Swapping residues in an antibody Fv against a Lysobacter DUF3297 family protein

Target: MTDAMPDRLSNDPRSKFYDEALLDRGIGVRFNGEDRTNIEEYCVSEGWVRVQVGRALDRRGQPMTMKIKGVVEPYLRAPEAE

Starting Fv: VH: EVQLVQSGAEVKKPGASVKVSCKASGYYFTNYHMYWVRQAPGQGLEWIGEIVTSNGAANFNEKFKSRATLTVDTSTSTAYLELSSLRSEDTAVYYCARSRGNYYWGQGTLVTVSS VL: DIQMTQSPSSLSASVGDRVTITCKASQNIDNAVAWFQQKPGKAPKGLIYSASNLHSGVPSRFSGSGSGTDFTLTISSLQPEDFATYYCQQFESAPKTFGQGTKVEIK

H: and L: mark the heavy and light chains, and unprefixed residues belong to the target. Numbering runs sequentially along each chain, with no antibody scheme applied. All structures and effects here come from comparing computer predictions, and nothing has been measured.

The site combines an acidic helix carrying E20 and D24, strand residues E40 and Q52, and arginine-rich loops around R14 and R55 to P63. At the start, CDR-H1 and CDR-H3 meet the helix, with H:R98 pairing with D24 and H:R100 reaching over to E40. CDR-H2 lies along Q52 to P63, while the light chain faces P13, R14 and R60. The starting Fv is the current lead until a mutant beats it.

H:Y32F + L:F91Y + L:S93T + L:K96Y is predicted to be beneficial, and all four swaps carry forward. In CDR-L3, L:Y96 keeps the lysine's hydrogen bond to the R60 backbone and adds one to Q62. It also removes a positive charge beside an arginine-rich loop, which plausibly helps. L:Y91 rests against P13 as well as R14, L:T93 stays peripheral, and H:F32 gives up the hydrogen bond to D24. No single swap can be given the credit.

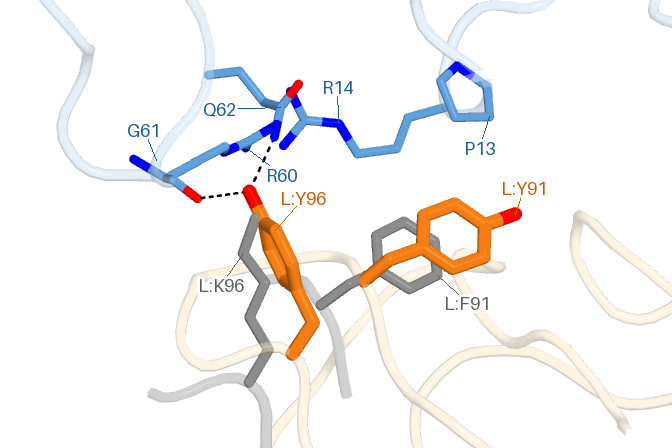
L:K96Y and L:F91Y near P13, R14, R60 and Q62, with old side chains gray, new ones orange and target residues blue. Only one of the repeated predictions is pictured each time, with dashes for its possible hydrogen bonds; only those that persist from model to model count as bonds in the text.

H:Y28I + H:N55Y + L:E92W + L:A94L is much less likely to bind, by the model. H:I28 only grazes R77, where tyrosine lay against R77 and E80 and bonded to the A78 backbone. In CDR-H2, H:Y55 trades the asparagine's hydrogen bonds with Q52 and G54 for packing and backbone bonds at R55 and A56. L:W92 and L:L94 both touch R60, but the salt bridge to it is gone. Bulk seems a poor substitute for these polar pairings.

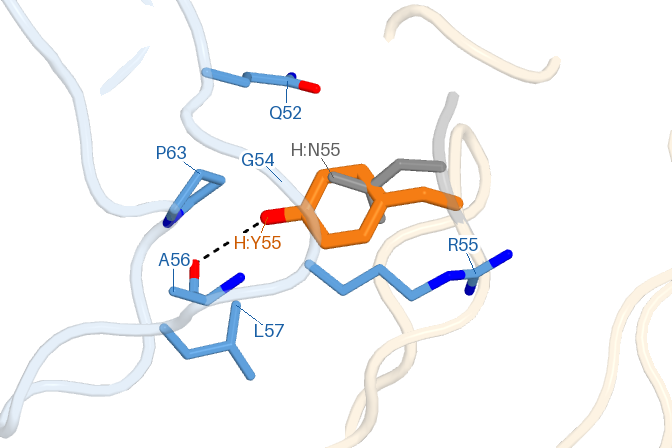
H:N55Y among Q52, G54, R55 and A56.

H:G26N + H:Y27Q + H:Y28V + L:Y96R is expected to hurt badly. H:N26 stays at the fringe and H:Q27 finds the L23 backbone, but H:V28 keeps only the R77 contact. L:R96 still bonds to the R60 backbone, yet loses Q62 and returns a positive charge to that basic loop. Either lost tyrosine contact could be responsible.

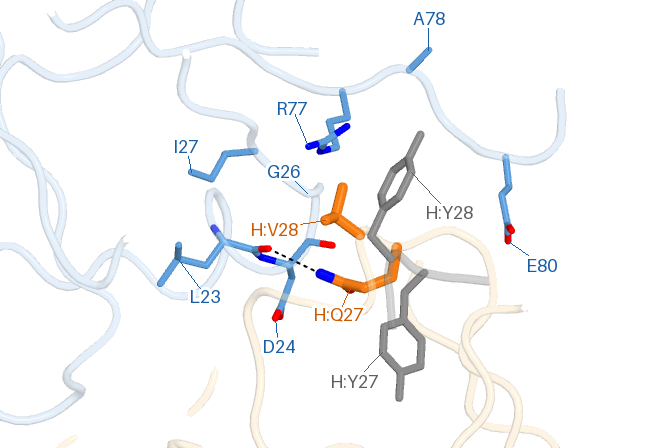
H:Y28V and H:Y27Q near L23, R77, A78 and E80.

With H:G101P + L:Y49F + L:S56N, the prediction is strongly deleterious. Framework residue L:Y49 lay against Y18 and E20, whereas phenylalanine holds no lasting contact, so the hydroxyl may help seat the ring. L:N56 loses a faint touch on E20. H:P101 contacts as little as glycine did, though proline could constrain CDR-H3.

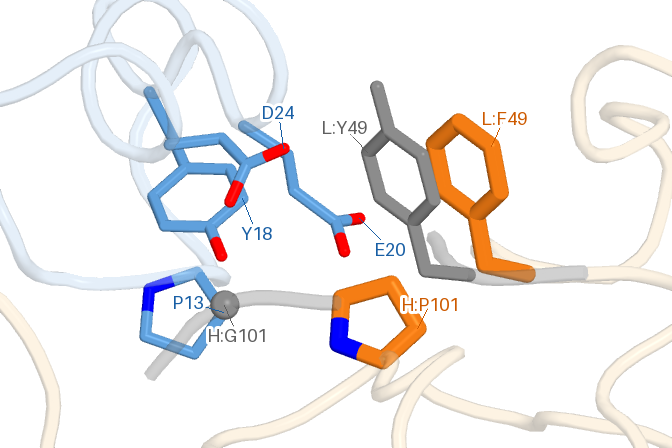
L:Y49F and H:G101P near P13, Y18 and E20.

H:A58V + H:G101A is expected to hurt. Before and after, H:58 only brushes L57, and H:101 only brushes Y18 and E20. A hydrogen bond from H:E50 to Q62 disappears, but the local contacts do not explain the result. Possibly H:101 needs the backbone freedom of glycine.

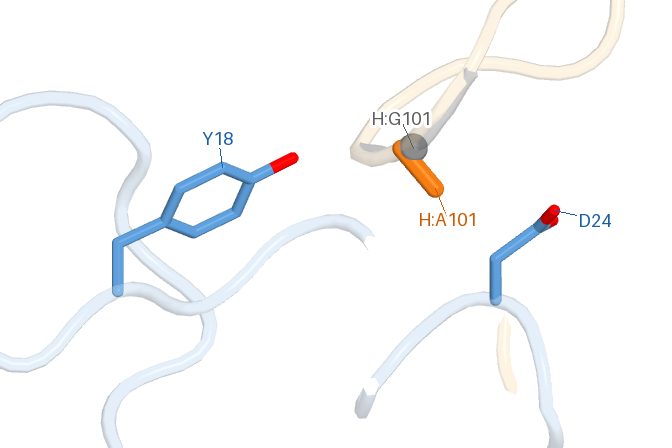
H:G101A near Y18 and D24.

The model makes H:N102M + L:A32G + L:T93L + L:A94V far less likely to bind. H:M102 sits against E20 as asparagine did, and L:L93 gains contact with R59. However, L:G32 largely lets go of R14, and L:V94 loses the main-chain hydrogen bond to R60. Extra hydrophobic surface apparently does not make up for a disturbed fit to these loops.

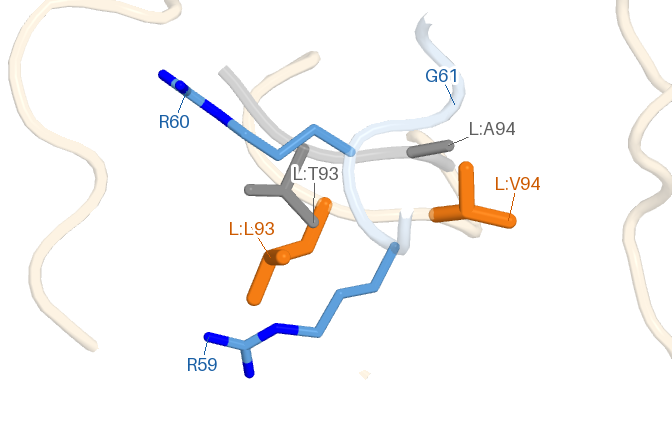
L:A94V and L:T93L beside R59, R60 and G61.

H:N31S + H:S54N is expected to help, and this mutant becomes the current lead. H:S31 drops the asparagine's bond to the I27 backbone and just skims R77, while H:N54 preserves the hydrogen bond to Q52. The gains appear nearby: H:F32 settles against L23, and the backbones of H:G56 and H:G101 bond to R55 and Y18. Although the light chain loses some contact with P13 and R14, the heavy loops may simply seat better.

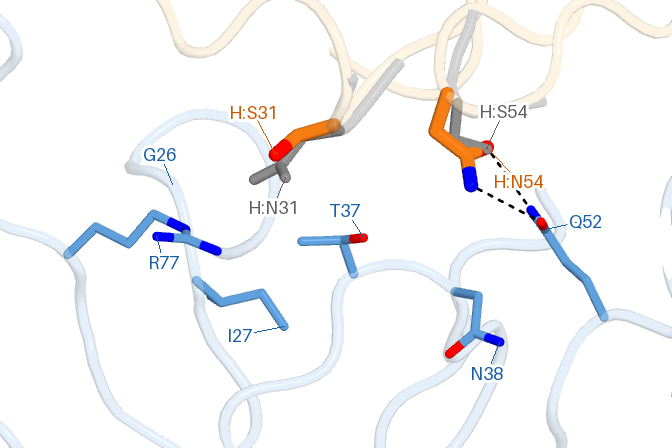
H:S54N and H:N31S near I27, T37, Q52 and R77.

H:Y28H + H:R98S + L:Y96R is predicted to be highly deleterious. H:H28 remains well engaged, with D24, G26 and R77. But serine at H:98, in CDR-H3, cannot replace the salt bridge to D24, and L:R96 again loses Q62. Those losses are the likelier causes.

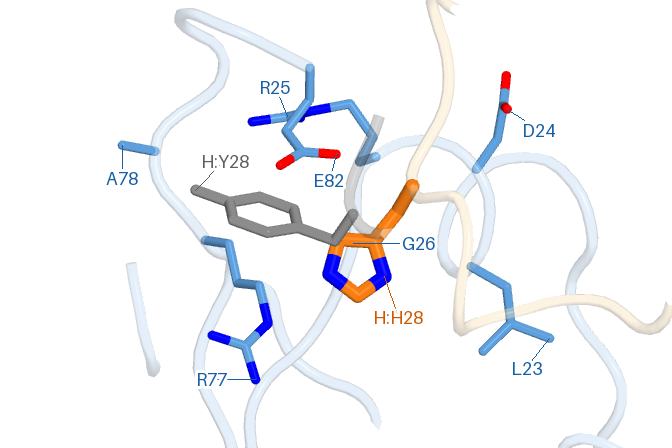
H:Y28H near D24, G26, R77 and A78.

H:Y27L + H:G56T + L:Y96F should hurt a great deal, going by the model. The pose shifts, H:L27 loses a marginal contact with E80, and H:T56 loses the backbone bond to R55. L:F96 still leans on R60, but without a hydroxyl it bonds to neither R60 nor Q62. That suggests the ring alone is insufficient, though the other swaps cloud the comparison.

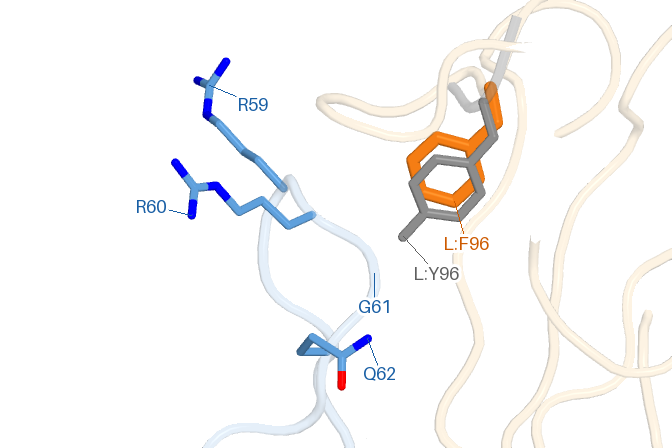
L:Y96F beside R60, G61 and Q62.

For H:A57G + H:N102A + L:A32G, binding is much less likely by the model. Each swap trims a side chain. The methyl of H:A57 nestled against R55 and L57, and glycine hardly reaches them. The other two positions lose contacts that were already faint, at D24 and R14, so H:57 is the more obvious suspect.

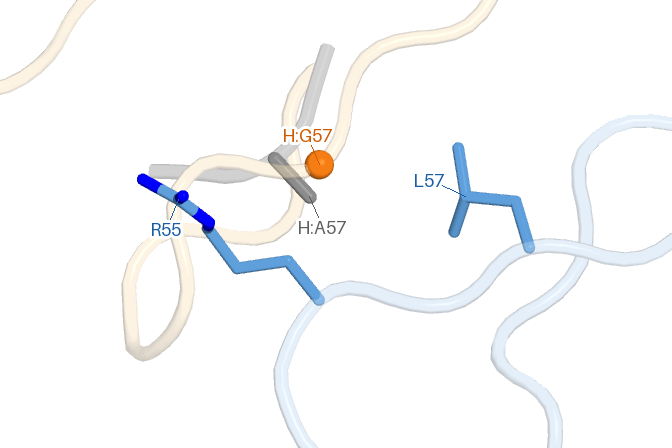
H:A57G beside R55 and L57.

H:N102E + L:A32G + L:A94I is more likely to bind, by the model, and takes over as the current lead. H:E102 lies against E20 and bonds to it through its backbone, despite the like charges. L:I94 moves its main-chain bond from R60 to R59, while L:G32 remains marginal at R14. CDR-H1 also resettles, with H:Y27 and H:Y28 engaging D24 as H:Y28 leaves A78 and E80. The benefit may come from this overall fit. L:A32G also appeared in two losing mutants, so its own effect is unclear.

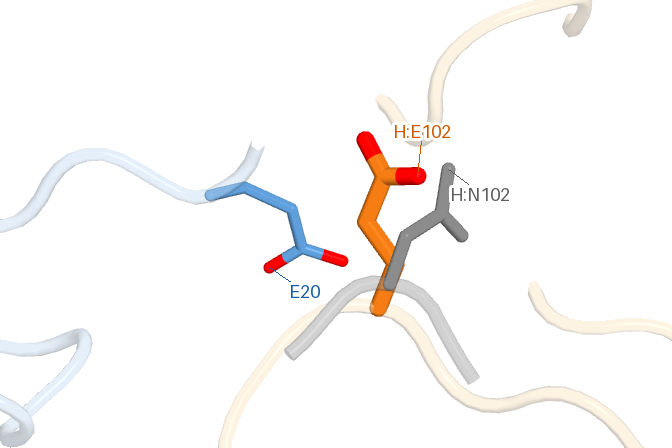
H:N102E beside E20, with the old binder laid onto the new pose.

A large deleterious effect is predicted for H:N54V + H:R100I + L:N31T + L:I94T. H:R100 lay along N11 and P13 and paired with E40, whereas isoleucine is short and uncharged and scarcely reaches P13. H:V54 touches T37 and N38 but cannot make the asparagine's hydrogen bonds to the T37 backbone and Q52. L:T31 loses a faint R14 contact, L:T94 bonds to R60 in place of R59, and the pose shifts. The lost heavy-chain polar contacts probably matter most.

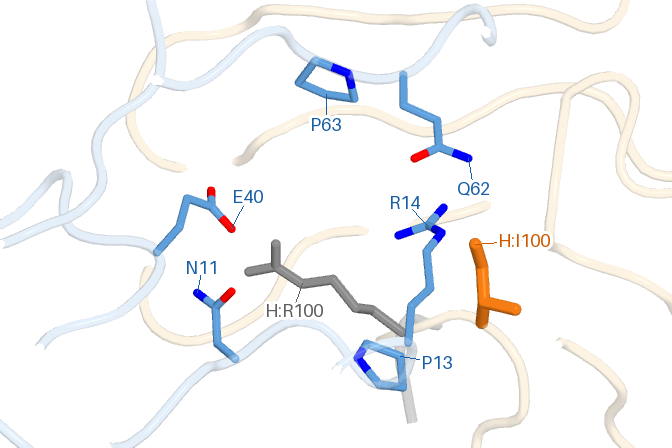
H:R100I near N11, P13 and E40.

H:S31K + H:A57V is expected to hurt severely. In the current lead, H:S31 tucks against L23 and bonds to its backbone, while the longer lysine lies against I27 instead. H:V57 keeps alanine's contacts with R55 and L57, but neighboring H:G56 loses its bond to R55. Both sites may be short of room.

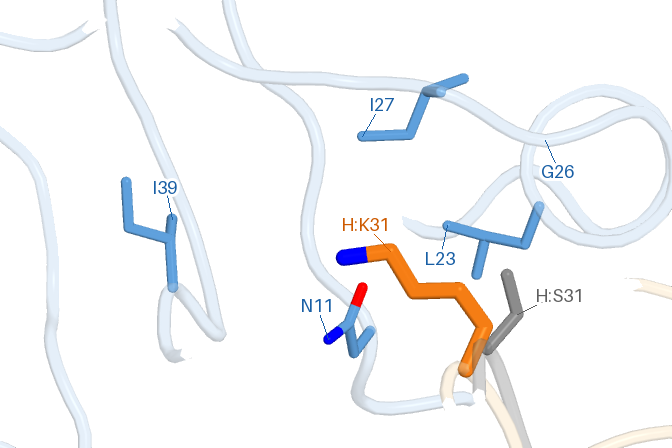
H:S31K near L23, G26 and I27.

H:N54Y + H:R100K + L:G32T + L:Y96E comes out far less likely to bind, by the model. It yields no reliable pose, so new contacts cannot be read. The swaps alter residues that held T37, Q52, E40, R60 and Q62, plus a glycine near R14. Whether lysine alone could stand in for H:R100 remains open.

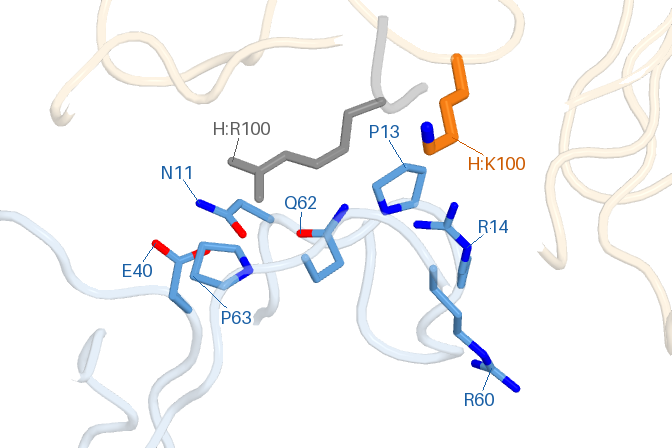
H:R100K near N11, P13 and E40.

H:F32M + L:N53R is predicted to be very deleterious. The H:F32 ring covered E20, L23 and D24, and flexible methionine only skims them. L:R53, in CDR-L2, goes from a faint P13 contact to bonds with the S15 and Y18 backbones, but H:R100 comes away from N11 and P13. The new bonds seem not to repay the lost packing.

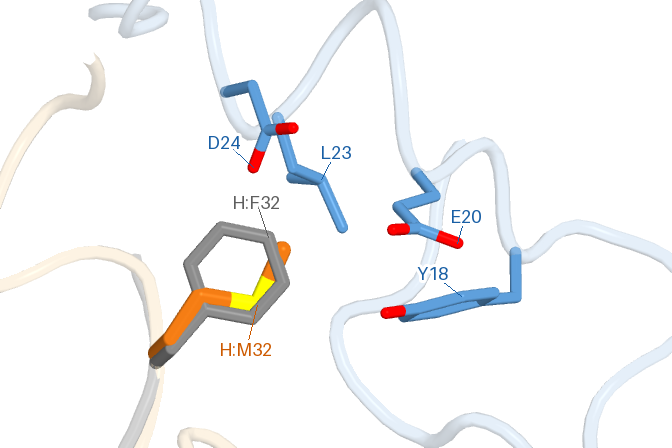
H:F32M near Y18, E20, L23 and D24.

The model expects H:Y27H + H:S31A to hurt. Histidine does not keep the tyrosine's contact with D24, and alanine, lacking a hydroxyl, loses its hold on L23. Both changes loosen CDR-H1 from the helix, which probably explains the decline.

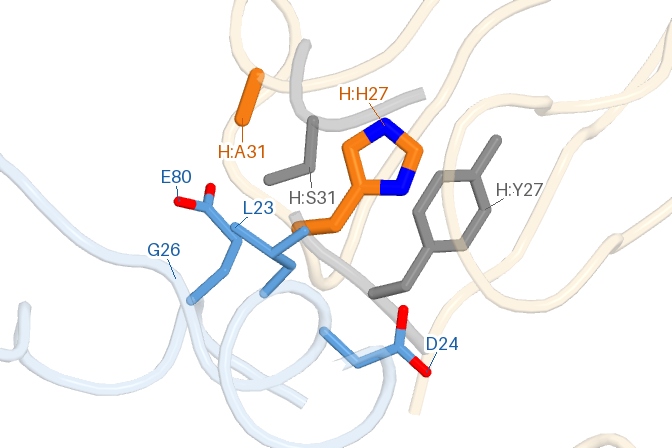
H:S31A and H:Y27H near L23 and D24.

The best design overall carries H:N31S + H:Y32F + H:S54N + H:N102E + L:A32G + L:F91Y + L:S93T + L:A94I + L:K96Y. By the model it is far more likely to bind than the start, and its interface is confidently predicted.

Final Fv: VH: EVQLVQSGAEVKKPGASVKVSCKASGYYFTSFHMYWVRQAPGQGLEWIGEIVTNNGAANFNEKFKSRATLTVDTSTSTAYLELSSLRSEDTAVYYCARSRGEYYWGQGTLVTVSS VL: DIQMTQSPSSLSASVGDRVTITCKASQNIDNGVAWFQQKPGKAPKGLIYSASNLHSGVPSRFSGSGSGTDFTLTISSLQPEDFATYYCQQYETIPYTFGQGTKVEIK

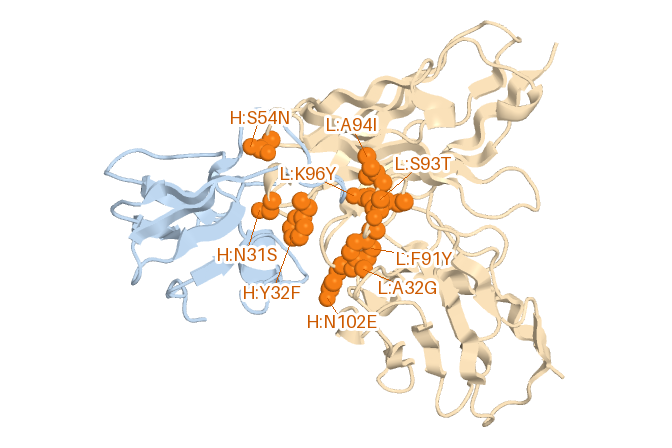
The whole final complex, with the target pale blue, the binder pale orange and side chains that differ from the start as orange spheres.

So what does this target want? With the caveat that every swap was tested in company, the predictions favor matched charges: H:R98 for E20 and D24, H:R100 for E40, and L:D30 and L:E92 for the arginines at 14, 59 and 60. Along the helix they favor aromatic H:Y27, H:Y28 and H:F32, with a small hydroxyl side chain at H:31. In CDR-H2 they favor hydrogen-bonding asparagines at H:54 and H:55 for Q52, followed by compact H:G56 and H:A57 against R55. On the light chain they favor tyrosines at L:49 and L:91 for P13 and R14, and especially at L:96, whose hydroxyl can reach both the R60 backbone and Q62.

The predictions argue against trading salt bridges or hydrogen bonds for hydrophobic bulk, putting a charge at L:96, replacing H:G101, or changing the size of H:57.